The starting design was a minibinder of 67 residues, three helices set against a copper(I)-binding protein from Rhodobacterales. Its first two helices lay across the target's strands and neighbouring loops, while the third touched one loop at the edge. All structures and binding effects described here came from computation, not from measurement.

Target sequence: MKRRFAQGALILQLALWPLAALSQQATGDGDIIVEKLWARATTPGNKAAAVYLTIRNTGQNQIDLIGVRTDRASIETLHKTTTDAQGSVRMSALANLWIAPGESVTLEPGGLHVMLLDLDTPLIEGETLPLRLKFYDGDDLTVIVPILPSDTTGPQP

Starting design: QNPEDRLLSEEEKQELFNELVQRARKSGKFSEAQIEQIMQHLPFVMYKGATAREMREEFEKFTKSLQ

Predicted complex (target, then binder):
Amino acid sequence: MKRRFAQGALILQLALWPLAALSQQATGDGDIIVEKLWARATTPGNKAAAVYLTIRNTGQNQIDLIGVRTDRASIETLHKTTTDAQGSVRMSALANLWIAPGESVTLEPGGLHVMLLDLDTPLIEGETLPLRLKFYDGDDLTVIVPILPSDTTGPQP
Amino acid sequence: QNPEDRLLSEEEKQELFNELVQRARKSGKFSEAQIEQIMQHLPFVMYKGATAREMREEFEKFTKSLQ
């Protein structure tokens, strides 16, 4: 009763699960959940990279993301790309990102992102990038960003 | 002096950034992921202050590397 299909199903689920889970891994600390993290591998000569992720505020208080740090870059900024109705693009730095109670903010291509400038070494597909998220009046949260192929359009289909 | 060699204002940098991105899109030579990489790369030269020559040269160098 206790051994046949449950054991086999768990093994098959574990084999399939790790592949999917690596692309969708979430990290949490208290009221903060960070998920759907990714960055593209850098192409030759490129010393800049964007990092994408989703931050969910599951708590009752506003969360204020005020910075991002990594040993891999000289400059780390929060950035926004906007595109108007005519297709004209602009980029601007943000001092912070407020996340209201119960809300999520998604960093994604064509919108909000972490910008890393002056990378010390290339981002290599299949490696990971540790990133420290800094919050106003809160502890830093370290997250692990999977580095995906340079032609990737998102963490999953 | 050459207008390509003076430092651009913030608005001028944004206008040239947009021009270069649209040029890349209209060329038909780059995937959407590559257009995003071009948009991510140009700030590398823009954040320190840039001339038009510097932005155009970095654009050409980087887009060549994508070919």

On the binder's first helix, Gln14, Phe17, Asn18, Val21 and Gln22 followed the target strand running from Gly87 to Met91. The second helix reached from the target's Asp151 and Arg40 to its Met91, Ile75 and Leu117. Every swap below is in the binder, and each variant was built on, and compared with, the current lead, initially the starting design.

Ala33→Arg was predicted to bind more weakly. The small alanine on the second helix had rested against the target's Asp151, and with arginine the model found no reliable placement for the binder. An opposite charge looks attractive here, but the side chain may have been too long, or too near the target's Arg40.

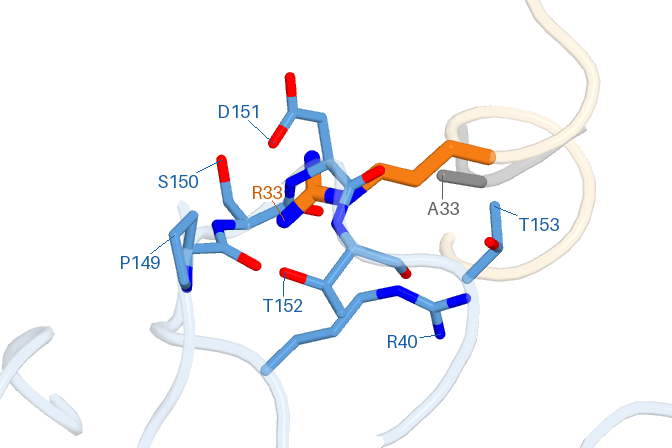
Ala33→Arg overlaid on the earlier pose near the target's Arg40 and Asp151, with the old side chain gray, the new one orange and target residues blue. Dashes in these pictures mark polar contacts in a single prediction; the text goes by what most predictions agree on, which may be fewer bonds.

Gln37→Glu also ranked worse. Glutamine had hydrogen-bonded to the backbone of the target's Ser150, whereas glutamate bonded to its Thr43. Neighbouring contacts with the target's Asp151, Pro109 and Asn46 disappeared, so the new bond apparently came at a cost.

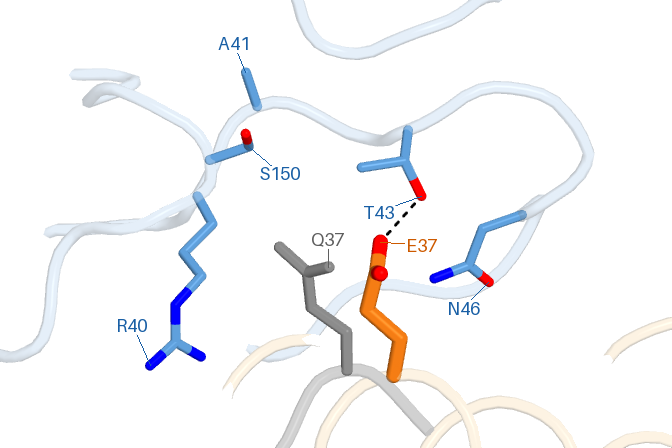
Gln37→Glu with the target's Arg40, Thr43, Asn46 and Ser150.

Gln37→Asn/Phe44→Met greatly reduced predicted binding. It shortened the Ser150 partner and removed a ring that lay against the target's Lys47 and Asp118. No convincing complex emerged, and either swap could have been responsible.

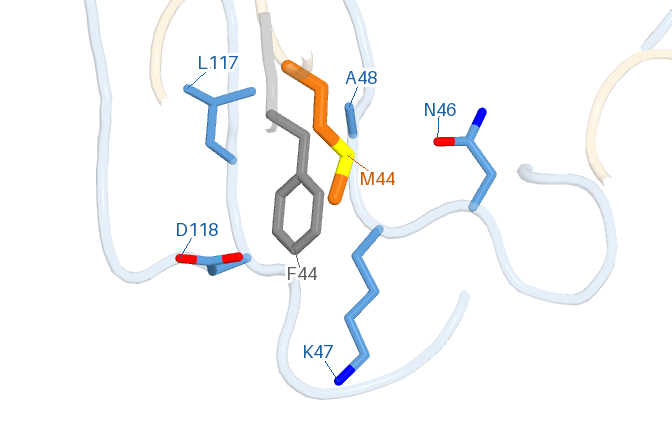
Phe44→Met with the target's Lys47, Leu117 and Asp118.

Phe62→Leu was predicted to be deleterious. On the third helix, phenylalanine had covered the target's Asn46, which leucine only grazed. The binder's His41 also lost its hydrogen bond to Asn46, and its Leu66 left the target's Thr43, suggesting that the ring helped seat this edge.

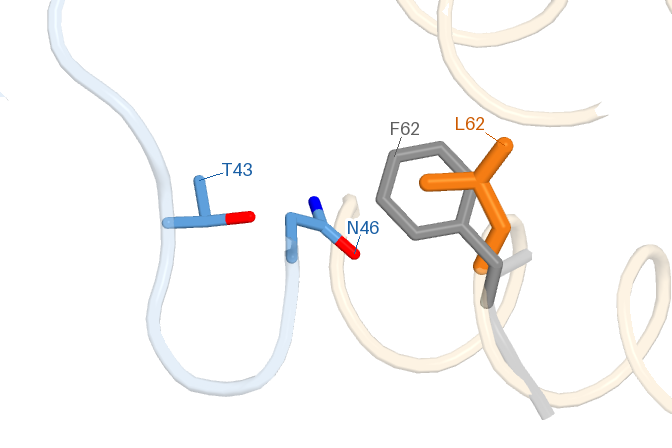
Phe62→Leu with the target's Thr43 and Asn46.

Gln14→Trp/Gln40→Glu ranked far better and became the current lead. Tryptophan lay against the target's Arg90 and Met91, giving up glutamine's hydrogen bond to the Met91 backbone. Glu40 kept the old contact with the target's Ala50 and the hydrogen bond to its Tyr52, and added a salt bridge to its Arg40. That charge pairing was a plausible source of the gain, though this variant alone could not separate the swaps.

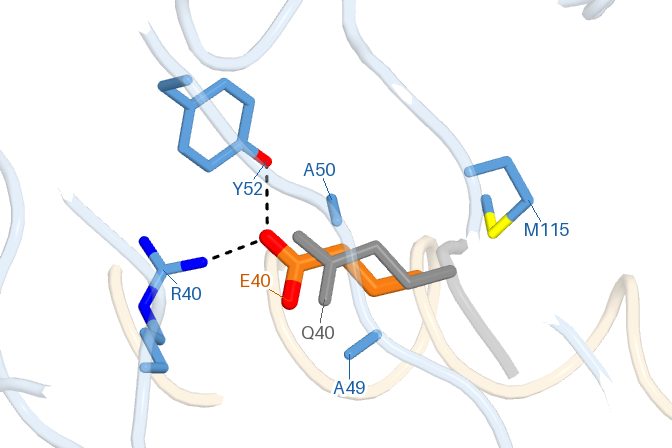
Gln40→Glu with the target's Arg40, Ala50, Tyr52 and Met115.

Trp14→Met/Gln37→Glu was much less likely to bind, by the model. Both side chains had touched the target, Trp14 at Arg90 and Met91, Gln37 at Arg40 and Ser150, and the variant could not be placed with confidence. Glu37 had already fared poorly alone, so methionine's share was unclear.

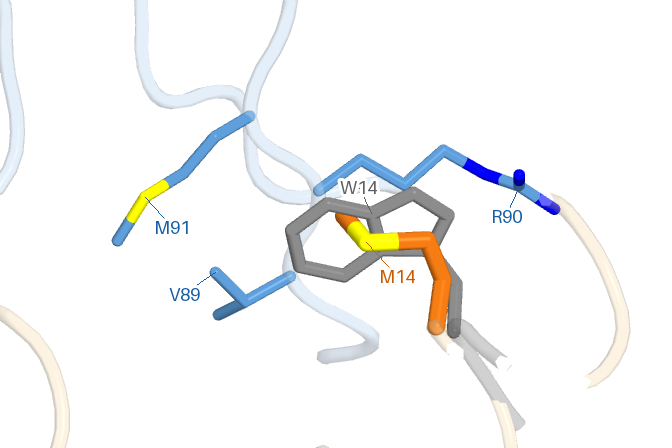
Trp14→Met overlaid on the earlier pose beside the target's Val89, Arg90 and Met91.

With Tyr47→Asp, predicted binding was reduced. Tyrosine had covered the target's hydrophobic Ile75 and Leu117, while aspartate made no lasting contact. A short, charged side chain is poorly suited to such a patch.

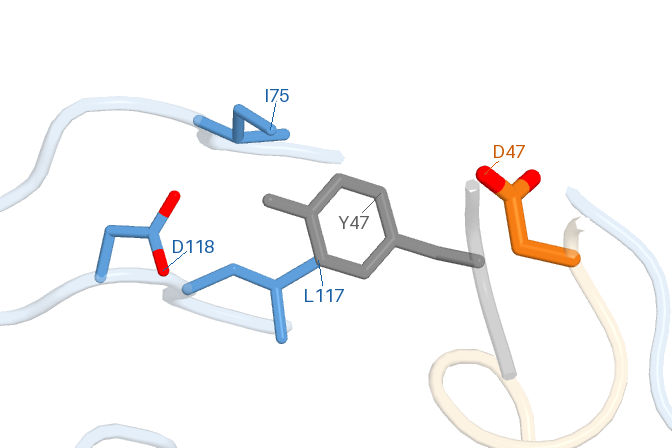
Tyr47→Asp with the target's Ile75, Leu117 and Asp118.

Phe44→Arg was predicted to bind far more weakly. The ring had rested on the target's Lys47, and its replacement left the binder without a dependable pose. Putting a positive charge beside that lysine may have been the problem.

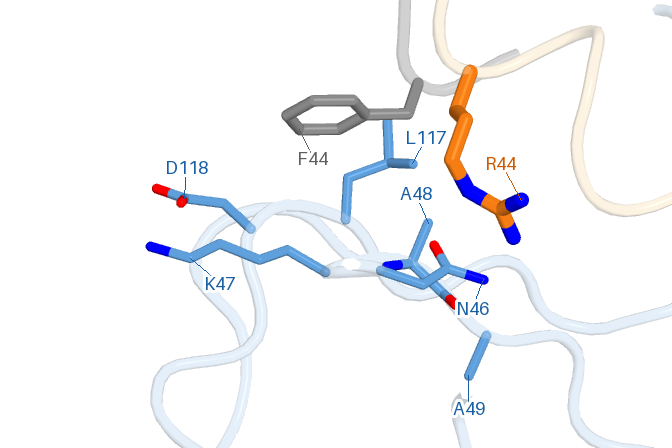
Phe44→Arg with the target's Lys47, Leu117 and Asp118.

Trp14→Gln improved predicted binding and became the current lead. Glutamine still touched the target's Arg90 and Met91, and regained the backbone hydrogen bond. Along the same helix, Phe17 returned to the target's Met91, Asn18 to its Ser88 and Val21 to its Val89. The lead now differed from the start only by Gln40→Glu, which identified that swap as the source of the earlier gain.

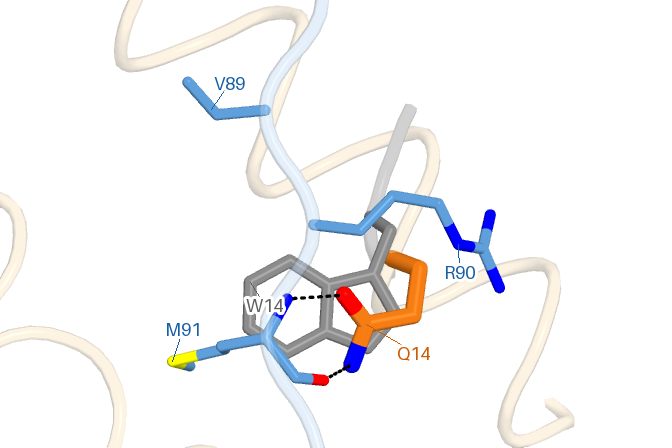
Trp14→Gln with the target's Val89, Arg90 and Met91.

Arg25→Tyr/Tyr47→Arg ranked far worse. Arg25, on the first helix, had only brushed the target's Gly87 and Val89, whereas Tyr47 had sat on its Ile75 and Leu117. No credible pose remained. Charging that hydrophobic contact again was the likelier cause, although the swaps were not separated.

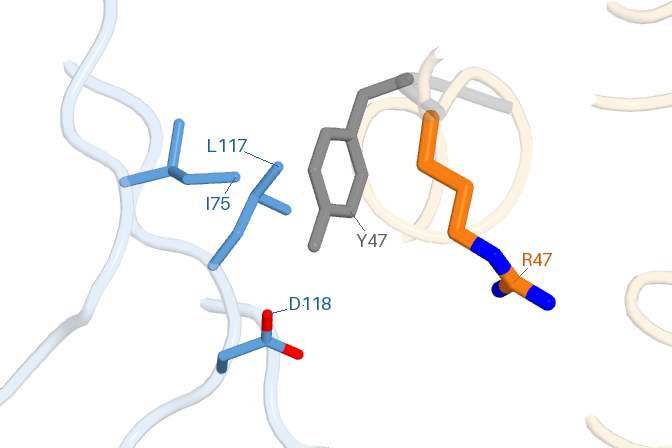
Tyr47→Arg with the target's Ile75, Leu117 and Asp118.

Phe17→His was less likely to bind, by the model. Phenylalanine had spanned the target's Val89 and Met91, but the smaller, more polar histidine reached only Met91. Farther away, the binder's Glu40 traded its salt bridge for contacts with the target's Gly110 and His113.

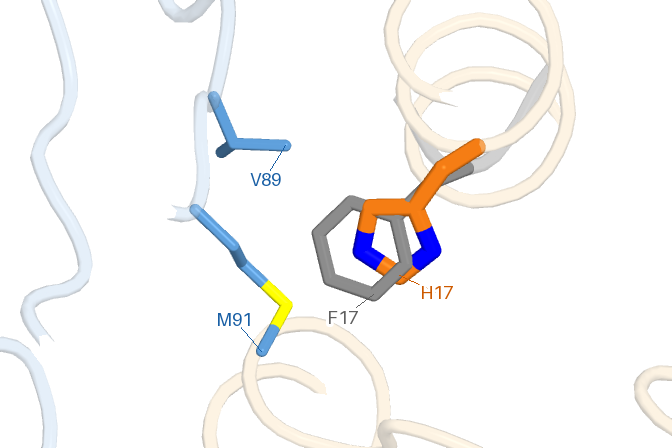
Phe17→His with the target's Val89 and Met91.

Gln14→Arg/Glu36→Lys was predicted to be strongly deleterious. Gln14 had lain against the target's Arg90, and Glu36 had formed a salt bridge with its Arg40. Each swap thus put a positive charge next to an arginine, and repulsion could explain why the model settled on no clear complex.

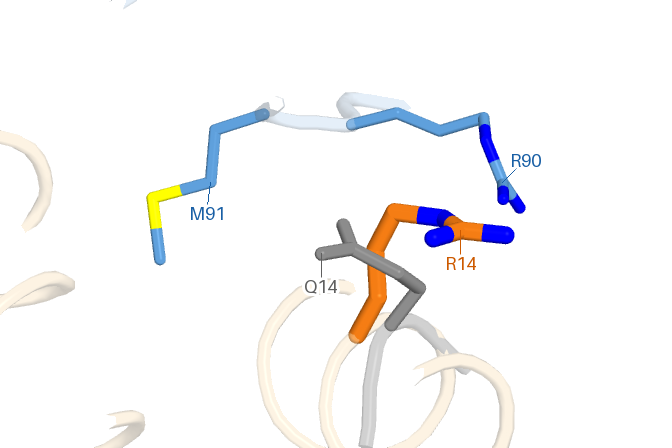
Gln14→Arg overlaid on the earlier pose beside the target's Arg90 and Met91.

Phe44→Tyr left predicted binding essentially unchanged, and the current lead stayed. Tyrosine kept the contact with the target's Lys47, though not with Asp118. The ring seemed to be what counted, with the hydroxyl adding little.

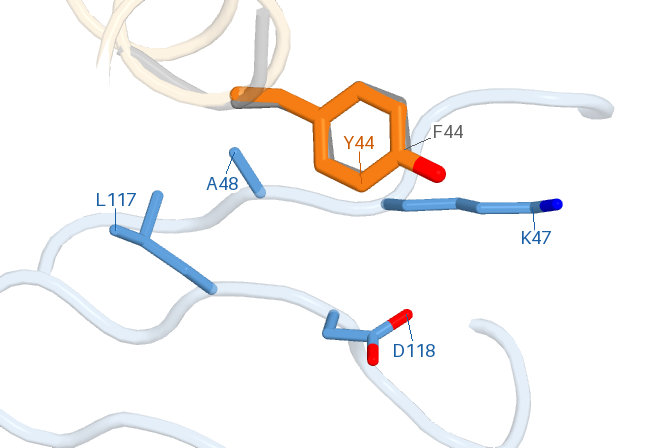
Phe44→Tyr with the target's Lys47, Leu117 and Asp118.

For Glu36→Val/Gln37→Phe, predicted binding fell sharply. Both polar residues had touched the target's Arg40, and their hydrophobic replacements gave no trustworthy pose. The lost salt bridge and the added bulk were both possible causes.

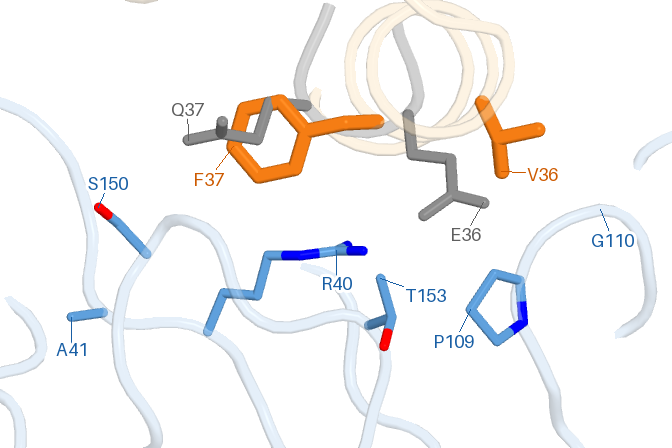
Glu36→Val/Gln37→Phe with the target's Arg40, Pro109 and Ser150.

His41→Asn/Phe44→Leu ranked worse. Position 41 moved from the target's Asn46 to its Met115, and position 44 from its Lys47 and Asp118 to its Ile75 and Leu117. The whole binder shifted, gaining contacts with the target's Thr153 and Thr81 that apparently did not repay those it lost.

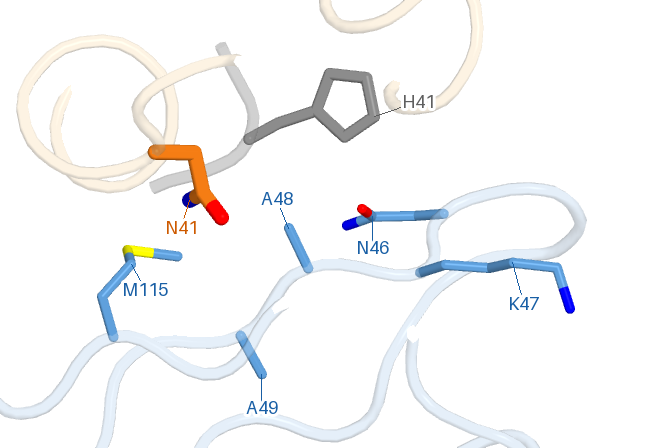
His41→Asn with the target's Asn46, Lys47 and Met115.

Arg25→Gln/Glu36→Ala was predicted to bind much more weakly. Gln25 gave up a contact that had been marginal anyway. Ala36 hardly reached the target's Arg40, losing both the salt bridge and the contact with its Pro109, which made this swap the stronger suspect.

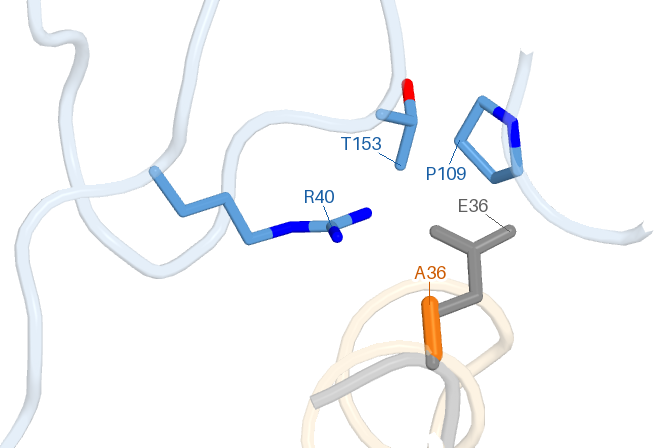
Glu36→Ala with the target's Arg40, Pro109 and Thr153.

Phe44→Lys ranked far worse. With the ring gone from the target's Lys47 and Asp118, the binder's placement became uncertain. As with arginine, a flexible positive side chain seemed unable to stand in for an aromatic one, even with Asp118 nearby.

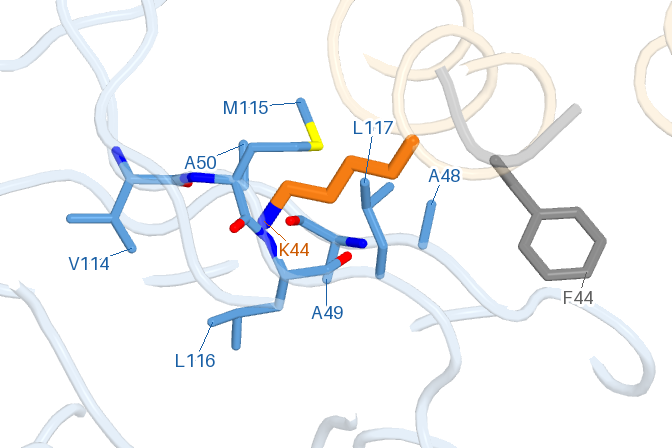
Phe44→Lys overlaid on the earlier pose near the target's Ala48, Met115 and Leu117.

Pro43→Phe was predicted to bind more tightly and became the current lead. Proline had touched the target's Met91 and Met115, and phenylalanine extended that reach to its His79 and Leu117. The ring probably filled this largely hydrophobic site better, and removing proline may also have suited the helix. The gain came even though the binder's Glu40 lost its salt bridge and its hydrogen bond to the target's Tyr52.

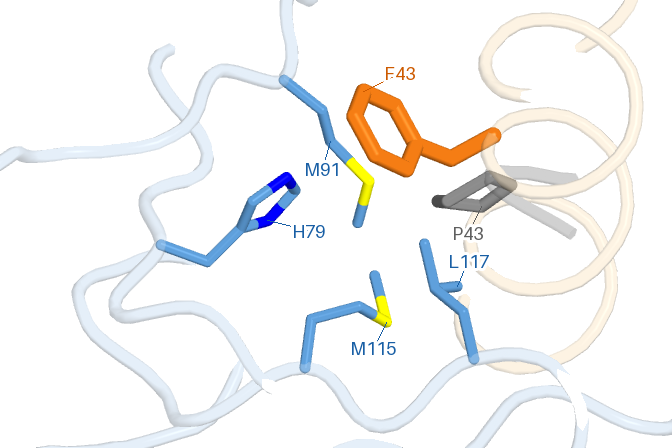
Pro43→Phe with the target's His79, Met91, Met115 and Leu117.

Gln14→Arg/Phe43→His reduced predicted binding. His43 kept phenylalanine's partners and added a hydrogen bond to the target's His79. Arg14, however, lost the backbone hydrogen bond and sat close to the like-charged Arg90 of the target, while the binder's Phe17 and Val21 lost contacts along that strand. Repulsion was a plausible cause, but the more polar ring at 43 may have contributed.

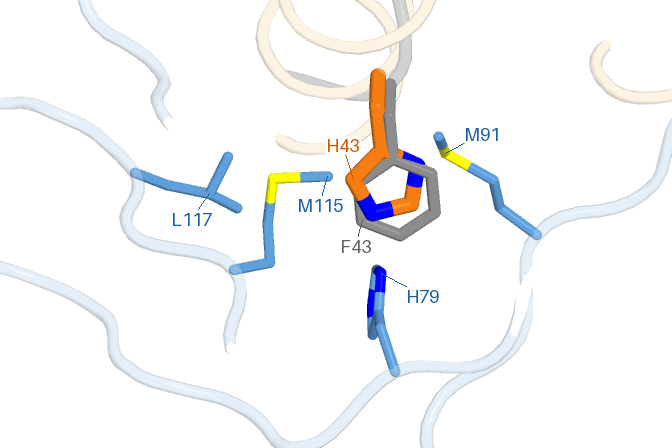
Phe43→His with the target's His79, Met91, Met115 and Leu117.

The best design overall carried Gln40→Glu/Pro43→Phe. It ranked far better than the start, and its interface was predicted with confidence.

Final design: QNPEDRLLSEEEKQELFNELVQRARKSGKFSEAQIEQIMEHLFFVMYKGATAREMREEFEKFTKSLQ

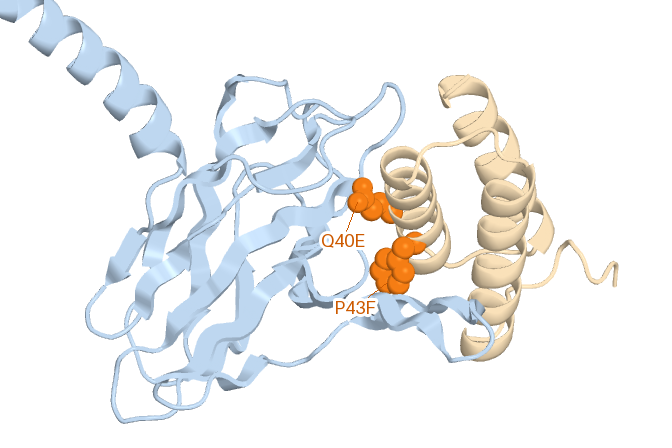
The final complex, with the target pale blue, the binder pale orange and the side chains that differ from the start as orange spheres.

For this target, the predictions favor aromatic side chains over its hydrophobic surface: binder Phe43 against His79, Met91, Met115 and Leu117, Tyr47 on Ile75 and Leu117, and Phe17 on Val89 and Met91. They also favor phenylalanine or tyrosine at binder position 44, beside the target's Lys47, and phenylalanine at 62, against its Asn46.

Near the target's Arg40, the model preferred glutamate at binder positions 36 and 40. Glu36 held the salt bridge in the final design, while Glu40 ended up against the target's Ala49, Ala50 and Met115, so its value may not rest on charge pairing alone. Glutamine was favored at 14, where it bonds to the target's Met91 backbone, and no variant that replaced Gln37 ranked better. The predictions argue against positive charges near the target's Arg40, Lys47 and Arg90, against charged residues on its Ile75 and Leu117 patch, and against trading the binder's interface rings for smaller side chains.